The target is a metallopeptidase family protein from Eubacteriales.

Target sequence: MVSLARFREITGDMMDELPEAFFRELNNGVIVQEYARPHPRGVADDLYILGEYTRSPNFGRGITLYYGSFVRMMEDADEEQVTRRIREVLRHEFRHHLESLSGERGLEIEDEIFLARYLQSHGRA

Starting nanobody, numbered sequentially along the chain: QLQLVESGGGLVQAGGSMRLSCAASRNPSIKYFGWHRQAPGKQRELVAKIEDGEANYADSVKGRFTISRDNTKNTVYLQMNSLKVEDTAVYYCAARPPGKRLFYWGQGTQVTVSS

The predicted pose of the binder on its target:
């Protein structure tokens, strides 16, 4: 597992690689929380939420990564394994964001989603 | 790196008031500040934000909390009035510097509201 500081650095570097269009209307940005987020349906303290996309009338749209959840689920992972998992989680949450935008904006957003998927398939995201 | 330092927390009786401060260590033009809180056993929640001079609040604190900033000092404040026991939490300041995509956090300040 990596430190919180290193986790934030890896996450920041990944976000810097993403197209600016991914951040449209993401006014709360991406937040790294240090605590673990247990899954509400977990029964044995063994199911955790790694990332979450939120949309609120009062505050807008944001993505949260739960560093503590990564610690609980990936304690024995090396940095390369953690990096791949962060990428997978970020890709998943940004897909929610882009799909939410497309439901509001039609074909222009669909073109951006296509580009995002294209970049992901070529290792760019 | 941007560093954020919260201050002003402590113990207060229900119905009382308290003001939190958050000072930013760098001199960039920060456009976004937010206050989050985490009560025991609960998820961290955004309670107030100020972005480009516009303030927004969670429903649970509207009319009781006021976020403001001093642009000359890169400092943001949270005025908390009519405090309730359920406002007991660690309060965290968050900011996003210009040109950065990740939010930066302070270490938090404890607010305890006694009945």
């Amino acid at each position: 597992m990596v430190s919180l500081a290193r986790f934030r650095e890896i996450t920041g570097d990944m976000m810097d690689e993403l197209p600016e269009a991914f951040f449209r209307e993401l006014n709360n940005g991406v937040i790294v929380q240090e605590y673990a987020r247990p899954h509400p349906r977990g029964v044995a303290d063994d199911l955790y939420i790694l990332g979450e996309y939120t949309r609120s009338p009062n505050f807008g749209r944001g993505i949260t990564l739960y560093y503590g959840s990564f610690v609980r689920m990936m304690e024995d992972a090396d940095e390369e394994q953690v990096t791949r998992r962060i990428r997978e989680v970020l890709r998943h949450e940004f897909r929610h964001h882009l799909e939410s935008l497309s439901g509001e904006r039609g074909l222009e957003i669909e073109d951006e989603i296509f580009l995002a998927r294209y970049l992901q398939s070529h290792g760019r995201a | 790196q941007l560093q954020l330092v919260e201050s002003g927390g402590g113990l207060v009786q229900a119905g009382g008031s308290m003001r939190l401060s958050c000072a930013a260590s760098r001199n960039p033009s920060i456009k976004y500040f937010g206050w989050h809180r985490q009560a025991p056993g609960k998820q961290r929640e955004l309670v107030a934000k100020i972005e480009d001079g516009e303030a927004n609040y969670a429903d649970s604190v509207k009319g009781r909390f006021t976020i403001s900033r001093d642009n000359t000092k890169n400092t943001v404040y949270l005025q908390m009035n009519s405090l309730k026991v359920e406002d007991t939490a660690v309060y965290y300041c968050a900011a996003r510097p210009p040109g950065k995509r990740l939010f930066y956090w302070g270490q938090g300040t404890q607010v305890t509201v006694s009945s």

All structures here are computed, and the effect of each mutation is inferred from those predictions rather than measured.

## Mutant 1: F103Q

The binder's Phe103, in CDR3, rests against target Asn28 and Ile31 and pairs its backbone with Val30. Would F103Q likely compromise the binder's hold? Unlikely; the predicted hold stays about the same, and the start remains the running best.

Gln103 keeps the contacts with target Val30 and Ile31 and hydrogen-bonds to the Asn28 backbone, which may offset losing the ring.

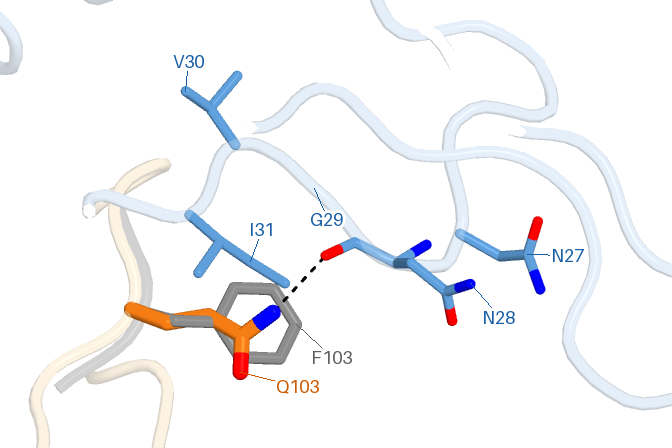
F103Q beside target Asn27 to Ile31, with the old side chain gray, the new one orange and target residues blue. The close-ups each come from a single predicted structure, whose polar contacts are dashed; some don't hold up in repeat predictions, and the text doesn't count them.

## Mutant 2: Y32W

Tyr32, in CDR1, only grazes target Asn27 and Asn28. Judge the Y32W mutant: does predicted binding drop? No, it holds steady, and the mutation is not kept.

Trp32 hydrogen-bonds to the backbone of target Asn27, and binder Gln43 to target Tyr66. Extra bonds in a model need not bring a net gain.

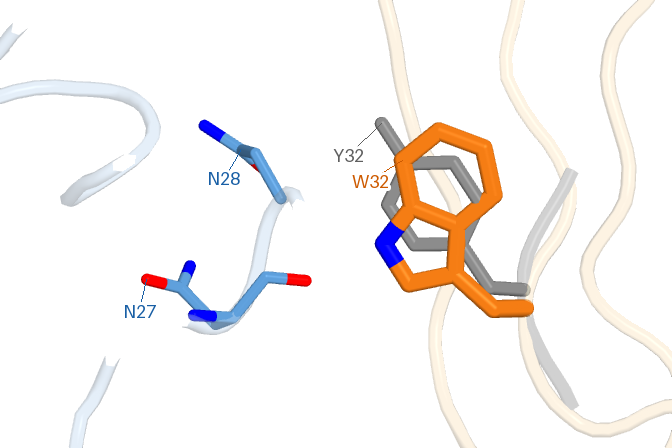
Y32W beside target Asn27 and Asn28.

## Mutant 3: E51Y+R96W+R101Y

Glu51 in CDR2 and Arg96 in CDR3 hardly reach target Asn27. Binder Arg101 lies against target Met15 and Phe23, bonds to the Met15 and Leu18 backbones and forms a salt bridge with Glu20. Does E51Y+R96W+R101Y strengthen binding? Yes, predicted binding strengthens greatly, making this the running best.

Tyr51 settles on target Asn27, and Trp96 covers Asn27 to Gly29. Tyr101 keeps target Phe23 and pairs its backbone with Val30. Binder Lys49 also gains a bond to the target's Asn27 backbone, and binder Lys100 a salt bridge with target Asp16. Broad rings probably cover this loop better than flexible charged chains, though no single mutation can take the credit here.

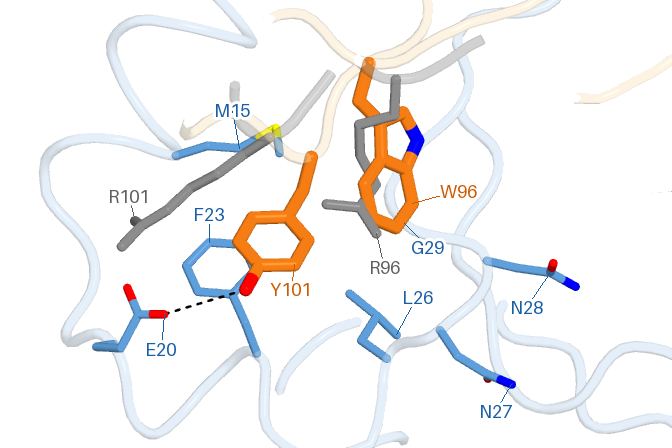
R101Y and R96W with target Met15, Glu20, Phe23 and Leu26 to Gly29.

## Mutant 4: K49Y

Lys49, in CDR2, hydrogen-bonds to target Asn28 and the backbones of Asn27 and Phe59, while leaning on Phe59. Pick the word for K49Y's predicted binding: stronger or weaker? Weaker, by far, so Lys49 stays.

No reliable binding pose emerges. A stiff ring probably cannot replace a slender chain whose amine donates hydrogen bonds to separate stretches of the target.

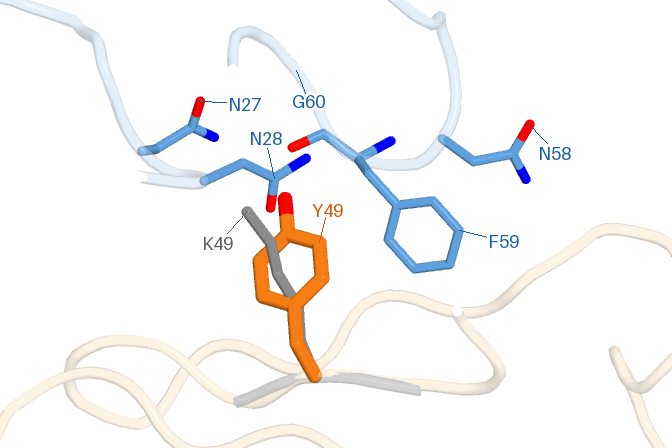
K49Y laid onto the earlier pose, near target Asn27, Asn28, Asn58 and Phe59.

## Mutant 5: F103Y

Binder Phe103 now touches target Ile31 and pairs its backbone with Val30. Would F103Y be likely to loosen the hold? No; the hold is predicted to tighten, and this becomes the running best.

Tyr103 keeps the backbone pairing, lies along target Asn28 to Ile31 and hydrogen-bonds to both the side chain and backbone of Asn28. The hydroxyl seems to add polar contacts without sacrificing the ring's packing.

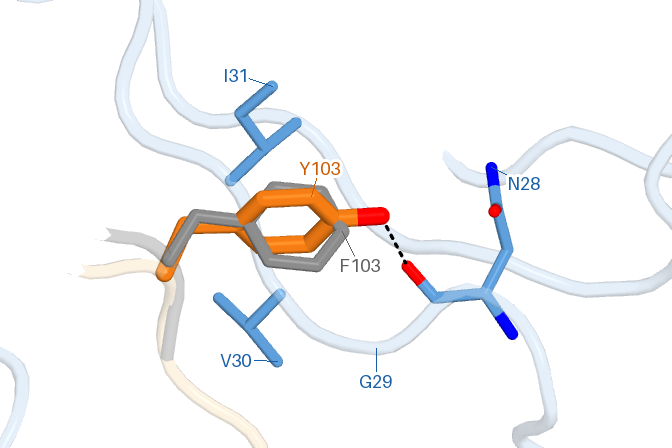
F103Y beside target Asn28 to Ile31.

## Mutant 6: Y51T

Binder Tyr51 sits against target Asn27. Consider Y51T: does computed binding drop? Yes, it drops steeply, and Tyr51 is retained.

Thr51 makes no lasting contact, and binder Trp96 and Tyr103 lose some of their grip on target Asn28 and Gly29. Threonine is probably too short to reach the loop, and the ring may also have steadied its neighbours.

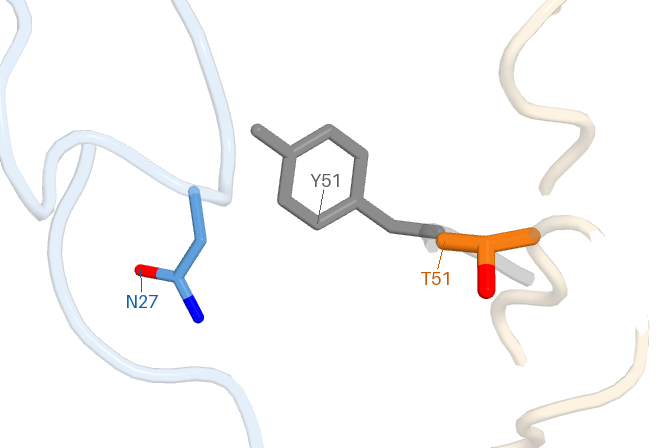
Y51T beside target Asn27.

## Mutant 7: L102R

Leu102, in CDR3, makes nonpolar contact with target Met15 and Val30. Does L102R strengthen binding? Yes, in the prediction it does, giving a new running best.

Arg102 lies over target Gly12, bonds to the Glu9 backbone and forms salt bridges with Asp13 and Asp16. Framework residues Gln43 and Arg44 gain contacts too, while binder Tyr101 and Tyr103 shed some. This acidic face of the helix plausibly suits a side chain rich in hydrogen-bond donors.

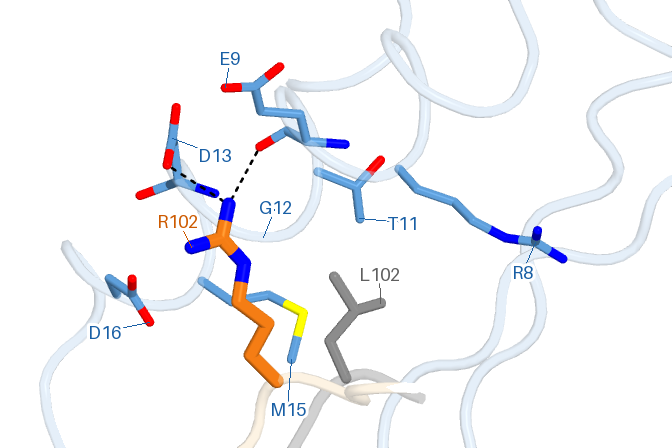
L102R with target Glu9, Gly12, Asp13, Met15 and Asp16.

## Mutant 8: Y32S+Y51S+R102W

Binder Tyr32 brushes target Asn27, binder Tyr51 rests on it, and Arg102 grips the target's acidic helix. Is Y32S+Y51S+R102W expected to bind more strongly or more weakly? Much more weakly, so none of these mutations is kept.

The pose shifts, neither serine holds a contact, and Trp102 trades the salt bridges for a backbone bond with target Val30. Shortening position 51 was already costly alone, but the blame here cannot be divided.

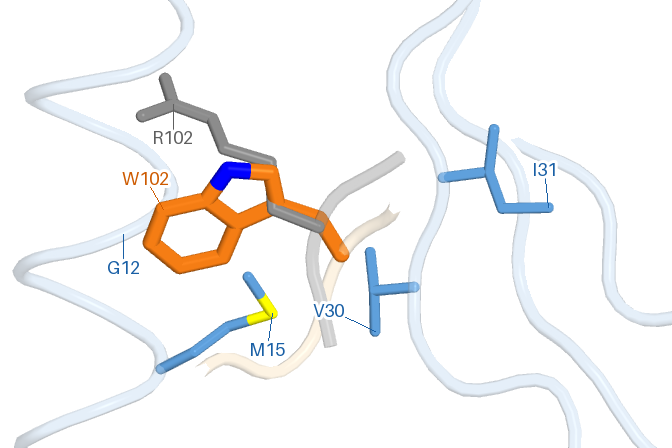
R102W with the old binder laid onto the new pose, near target Gly12, Met15, Val30 and Ile31.

## Mutant 9: Y32F+A58P+Y101W

Tyr32 of the binder skims target Asn27, Ala58 in CDR2 touches target Phe59, and Tyr101 in CDR3 meets target Glu20 and Phe23. Would Y32F+A58P+Y101W likely compromise the hold? Yes, the predicted hold suffers badly, and the running best stands.

The binder cannot be placed with confidence, so contacts offer no explanation. Proline might distort the backbone, or tryptophan might crowd its site, but neither is tested alone.

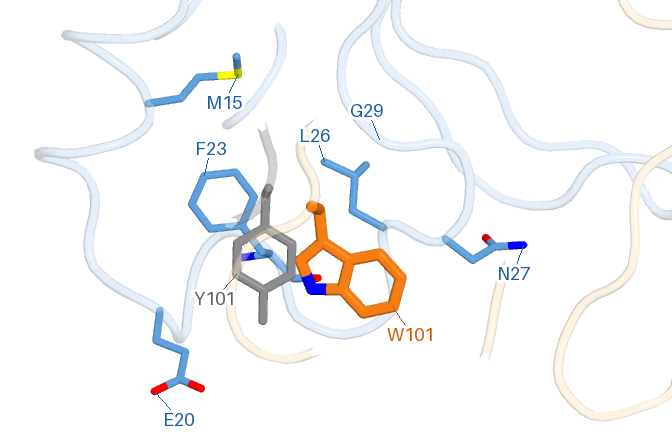
Y101W with target Met15, Glu20, Phe23 and Leu26.

## Mutant 10: R102H

Binder Arg102 bridges to target Asp13 and Asp16 and contacts Glu9 and Gly12. Judge R102H: does modelled binding fall? No, it stays roughly level, and the running best keeps Arg102.

His102 nestles against target Gly12 and Met15 without salt bridges, while binder Tyr101 regains its backbone bond to target Val30. Packing and backbone pairing can apparently stand in for charge here.

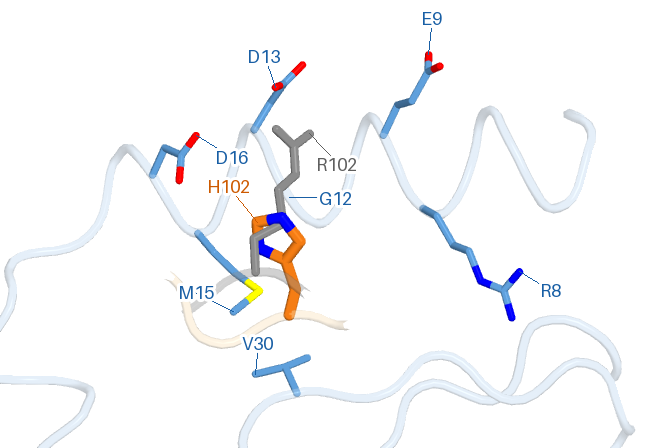
R102H with target Gly12, Asp13, Met15, Asp16 and Val30.

## Mutant 11: Y103L

Binder Tyr103 bonds to the backbone of target Asn28 and covers Val30 and Ile31. Does Y103L strengthen binding? No, predicted binding gets weaker, and the mutation is set aside.

Leu103 touches only target Ile31, and binder Tyr51, Trp96 and Lys100 each lose some packing. Leucine has neither a ring's reach nor glutamine's polar tip, which may leave this stretch less well held.

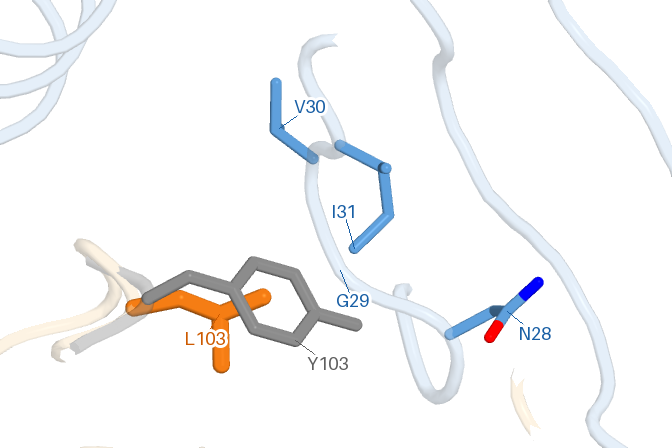
Y103L beside target Asn28 to Ile31.

## Mutant 12: K49W

Binder Lys49 still links the backbones of target Asn27 and Phe59 and lies against Phe59. Choose the word for K49W's computed binding: stronger or weaker? Far weaker, and Lys49 stays.

As with tyrosine, the prediction finds no trustworthy pose. Both results suggest that this site needs lysine's amine, its narrow shape, or both.

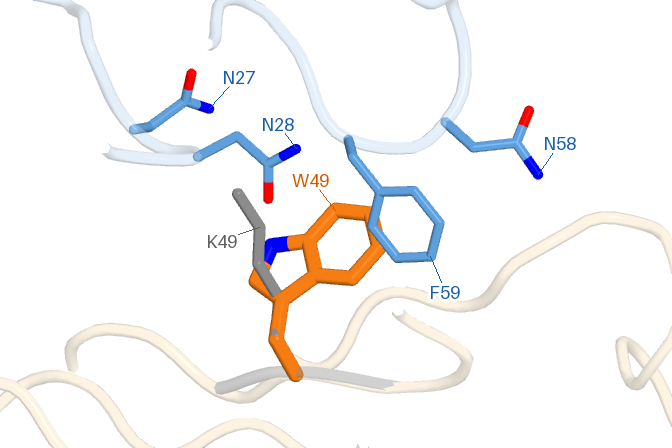
K49W laid onto the earlier pose, near target Asn27, Asn28, Asn58 and Phe59.

## Mutant 13: R102K

Binder Arg102 spans target Glu9, Gly12, Asp13 and Asp16. Would R102K likely compromise the hold? Yes, the hold is predicted to loosen, so Arg102 remains.

Lys102 keeps target Gly12 and the Asp16 salt bridge but misses Asp13 and Glu9, and binder Lys100 and Tyr101 lose some packing. Since histidine matches arginine, positive charge alone seems insufficient. A flat group able to lie along the helix may matter more.

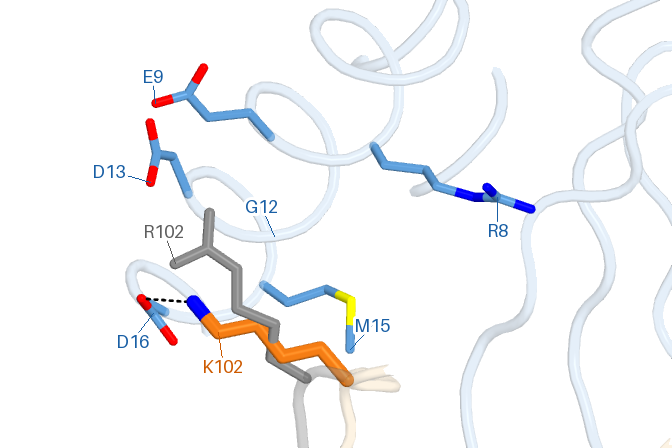
R102K with target Glu9, Gly12, Asp13 and Asp16.

## Mutant 14: A58G+Y103F

Binder Ala58 touches target Phe59, while binder Tyr103 contacts target Val30, Ile31 and the Asn28 backbone. Weigh up A58G+Y103F: does predicted binding drop? No, it climbs, and both mutations enter the running best.

Gly58 only skims target Asn58 and Phe59. Phe103 gives up the bond to target Asn28 and lies along Gly29 to Ile31. These contacts do not readily explain the gain. Tyrosine beat phenylalanine earlier, so glycine's flexibility may help, or the preference may have changed once Arg102 arrived.

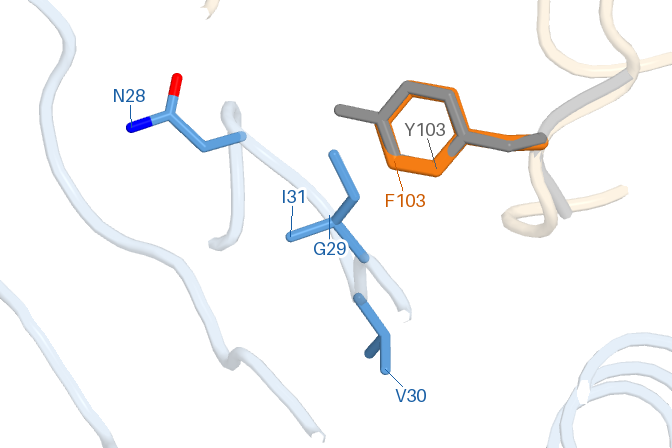
Y103F beside target Asn28 to Ile31.

## Mutant 15: N56V

Asn56, in CDR2, bonds to the backbone of target Asn58 and touches Phe59. Does N56V strengthen binding? No, predicted binding stays about the same, and the running best is unchanged.

Val56 has no persistent contact, and binder Lys49 lets go of target Phe59. That this costs so little suggests these particular contacts are dispensable.

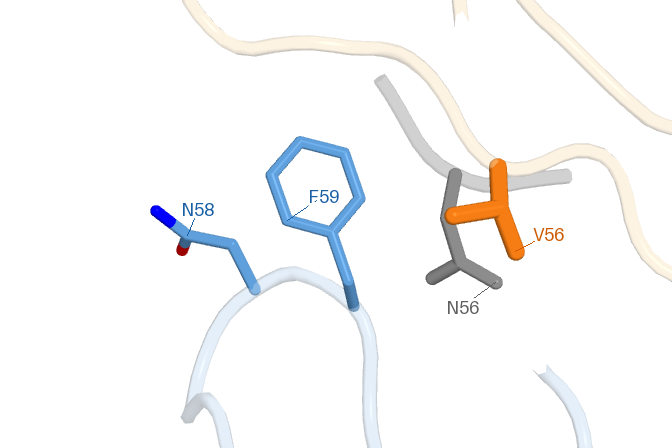
N56V beside target Asn58 and Phe59.

## Mutant 16: W96R+Y101N

Binder Trp96 covers target Asn27 and Gly29, while binder Tyr101 rests on target Glu20 and Phe23 and hydrogen-bonds to Glu20. Which word fits the predicted binding of W96R+Y101N: stronger or weaker? Weaker, by a wide margin, so neither mutation is carried forward.

Arg96 leaves the loop and scarcely reaches target Glu20 and Phe23. Asn101 touches target Met15 and Phe23 and bonds to Met15, Asp16 and Leu18, but binder Lys49 and Tyr51 lose contacts with target Asn27. The new bonds apparently cannot repay uncovering the loop.

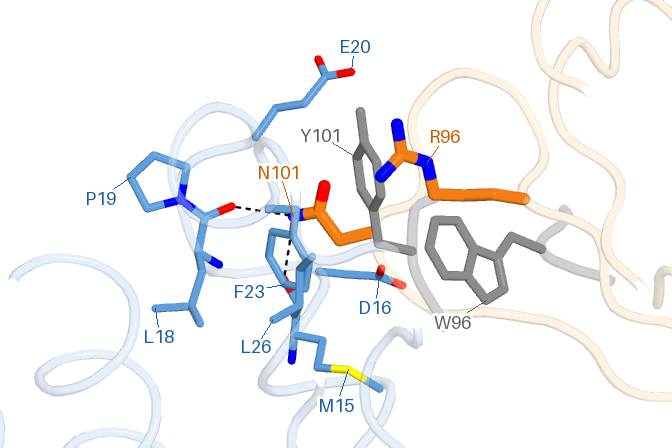
Y101N and W96R with target Met15, Asp16, Leu18, Glu20 and Phe23.

## Mutant 17: Y101R

Binder Tyr101 lies against target Phe23 and bonds to Glu20. Would Y101R alone be likely to compromise the hold? Yes, the modelled hold weakens severely, and Tyr101 stays.

Arg101 touches target Met15, Asp16, Glu20 and Phe23 and bonds to the Leu18 backbone. However, binder Lys100 loses its salt bridge with target Asp16, and binder Tyr51 slips off target Asn27. Like asparagine, arginine reaches toward the target's Leu18, possibly drawing the binder away from better contacts.

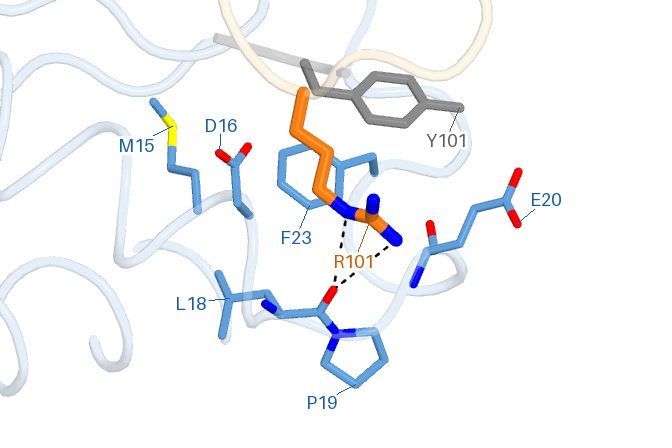
Y101R with target Met15, Asp16, Leu18, Glu20 and Phe23.

## What the predictions favor

The best design overall is mutant 14, predicted to bind far better than the start. It carries E51Y+A58G+R96W+R101Y+L102R, with position 103 back at phenylalanine.

Its sequence: QLQLVESGGGLVQAGGSMRLSCAASRNPSIKYFGWHRQAPGKQRELVAKIYDGEANYGDSVKGRFTISRDNTKNTVYLQMNSLKVEDTAVYYCAAWPPGKYRFYWGQGTQVTVSS

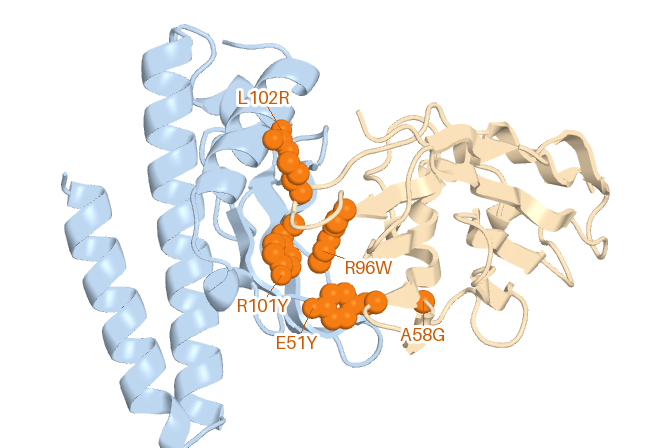
The whole final complex, with the target pale blue, the binder pale orange and side chains that differ from the start as orange spheres.

The predictions favor aromatic cover for the target's Asn27 to Gly29 loop, supplied by binder Tyr51 and Trp96, though Trp96 is never tested alone. Beside them, they favor a slender Lys49 that hydrogen-bonds to the same loop.

Along the target's helices, they favor binder Tyr101 against target Glu20 and Phe23, and arginine or histidine at binder position 102, over target Gly12. At binder position 103, phenylalanine or tyrosine suits the target's Val30 and Ile31 strand, and glutamine is tolerated in the starting design. Binder positions 32 and 56 each accept the single mutation tried, and Gly58 is supported only alongside Phe103.

The binder choices to avoid are bulky rings at 49, short side chains at 51, arginine at 101, lysine or leucine at 102 and leucine at 103. Above all, the predictions disfavor mutations that loosen the cover over target Asn27, even when the new side chain makes plenty of contacts of its own.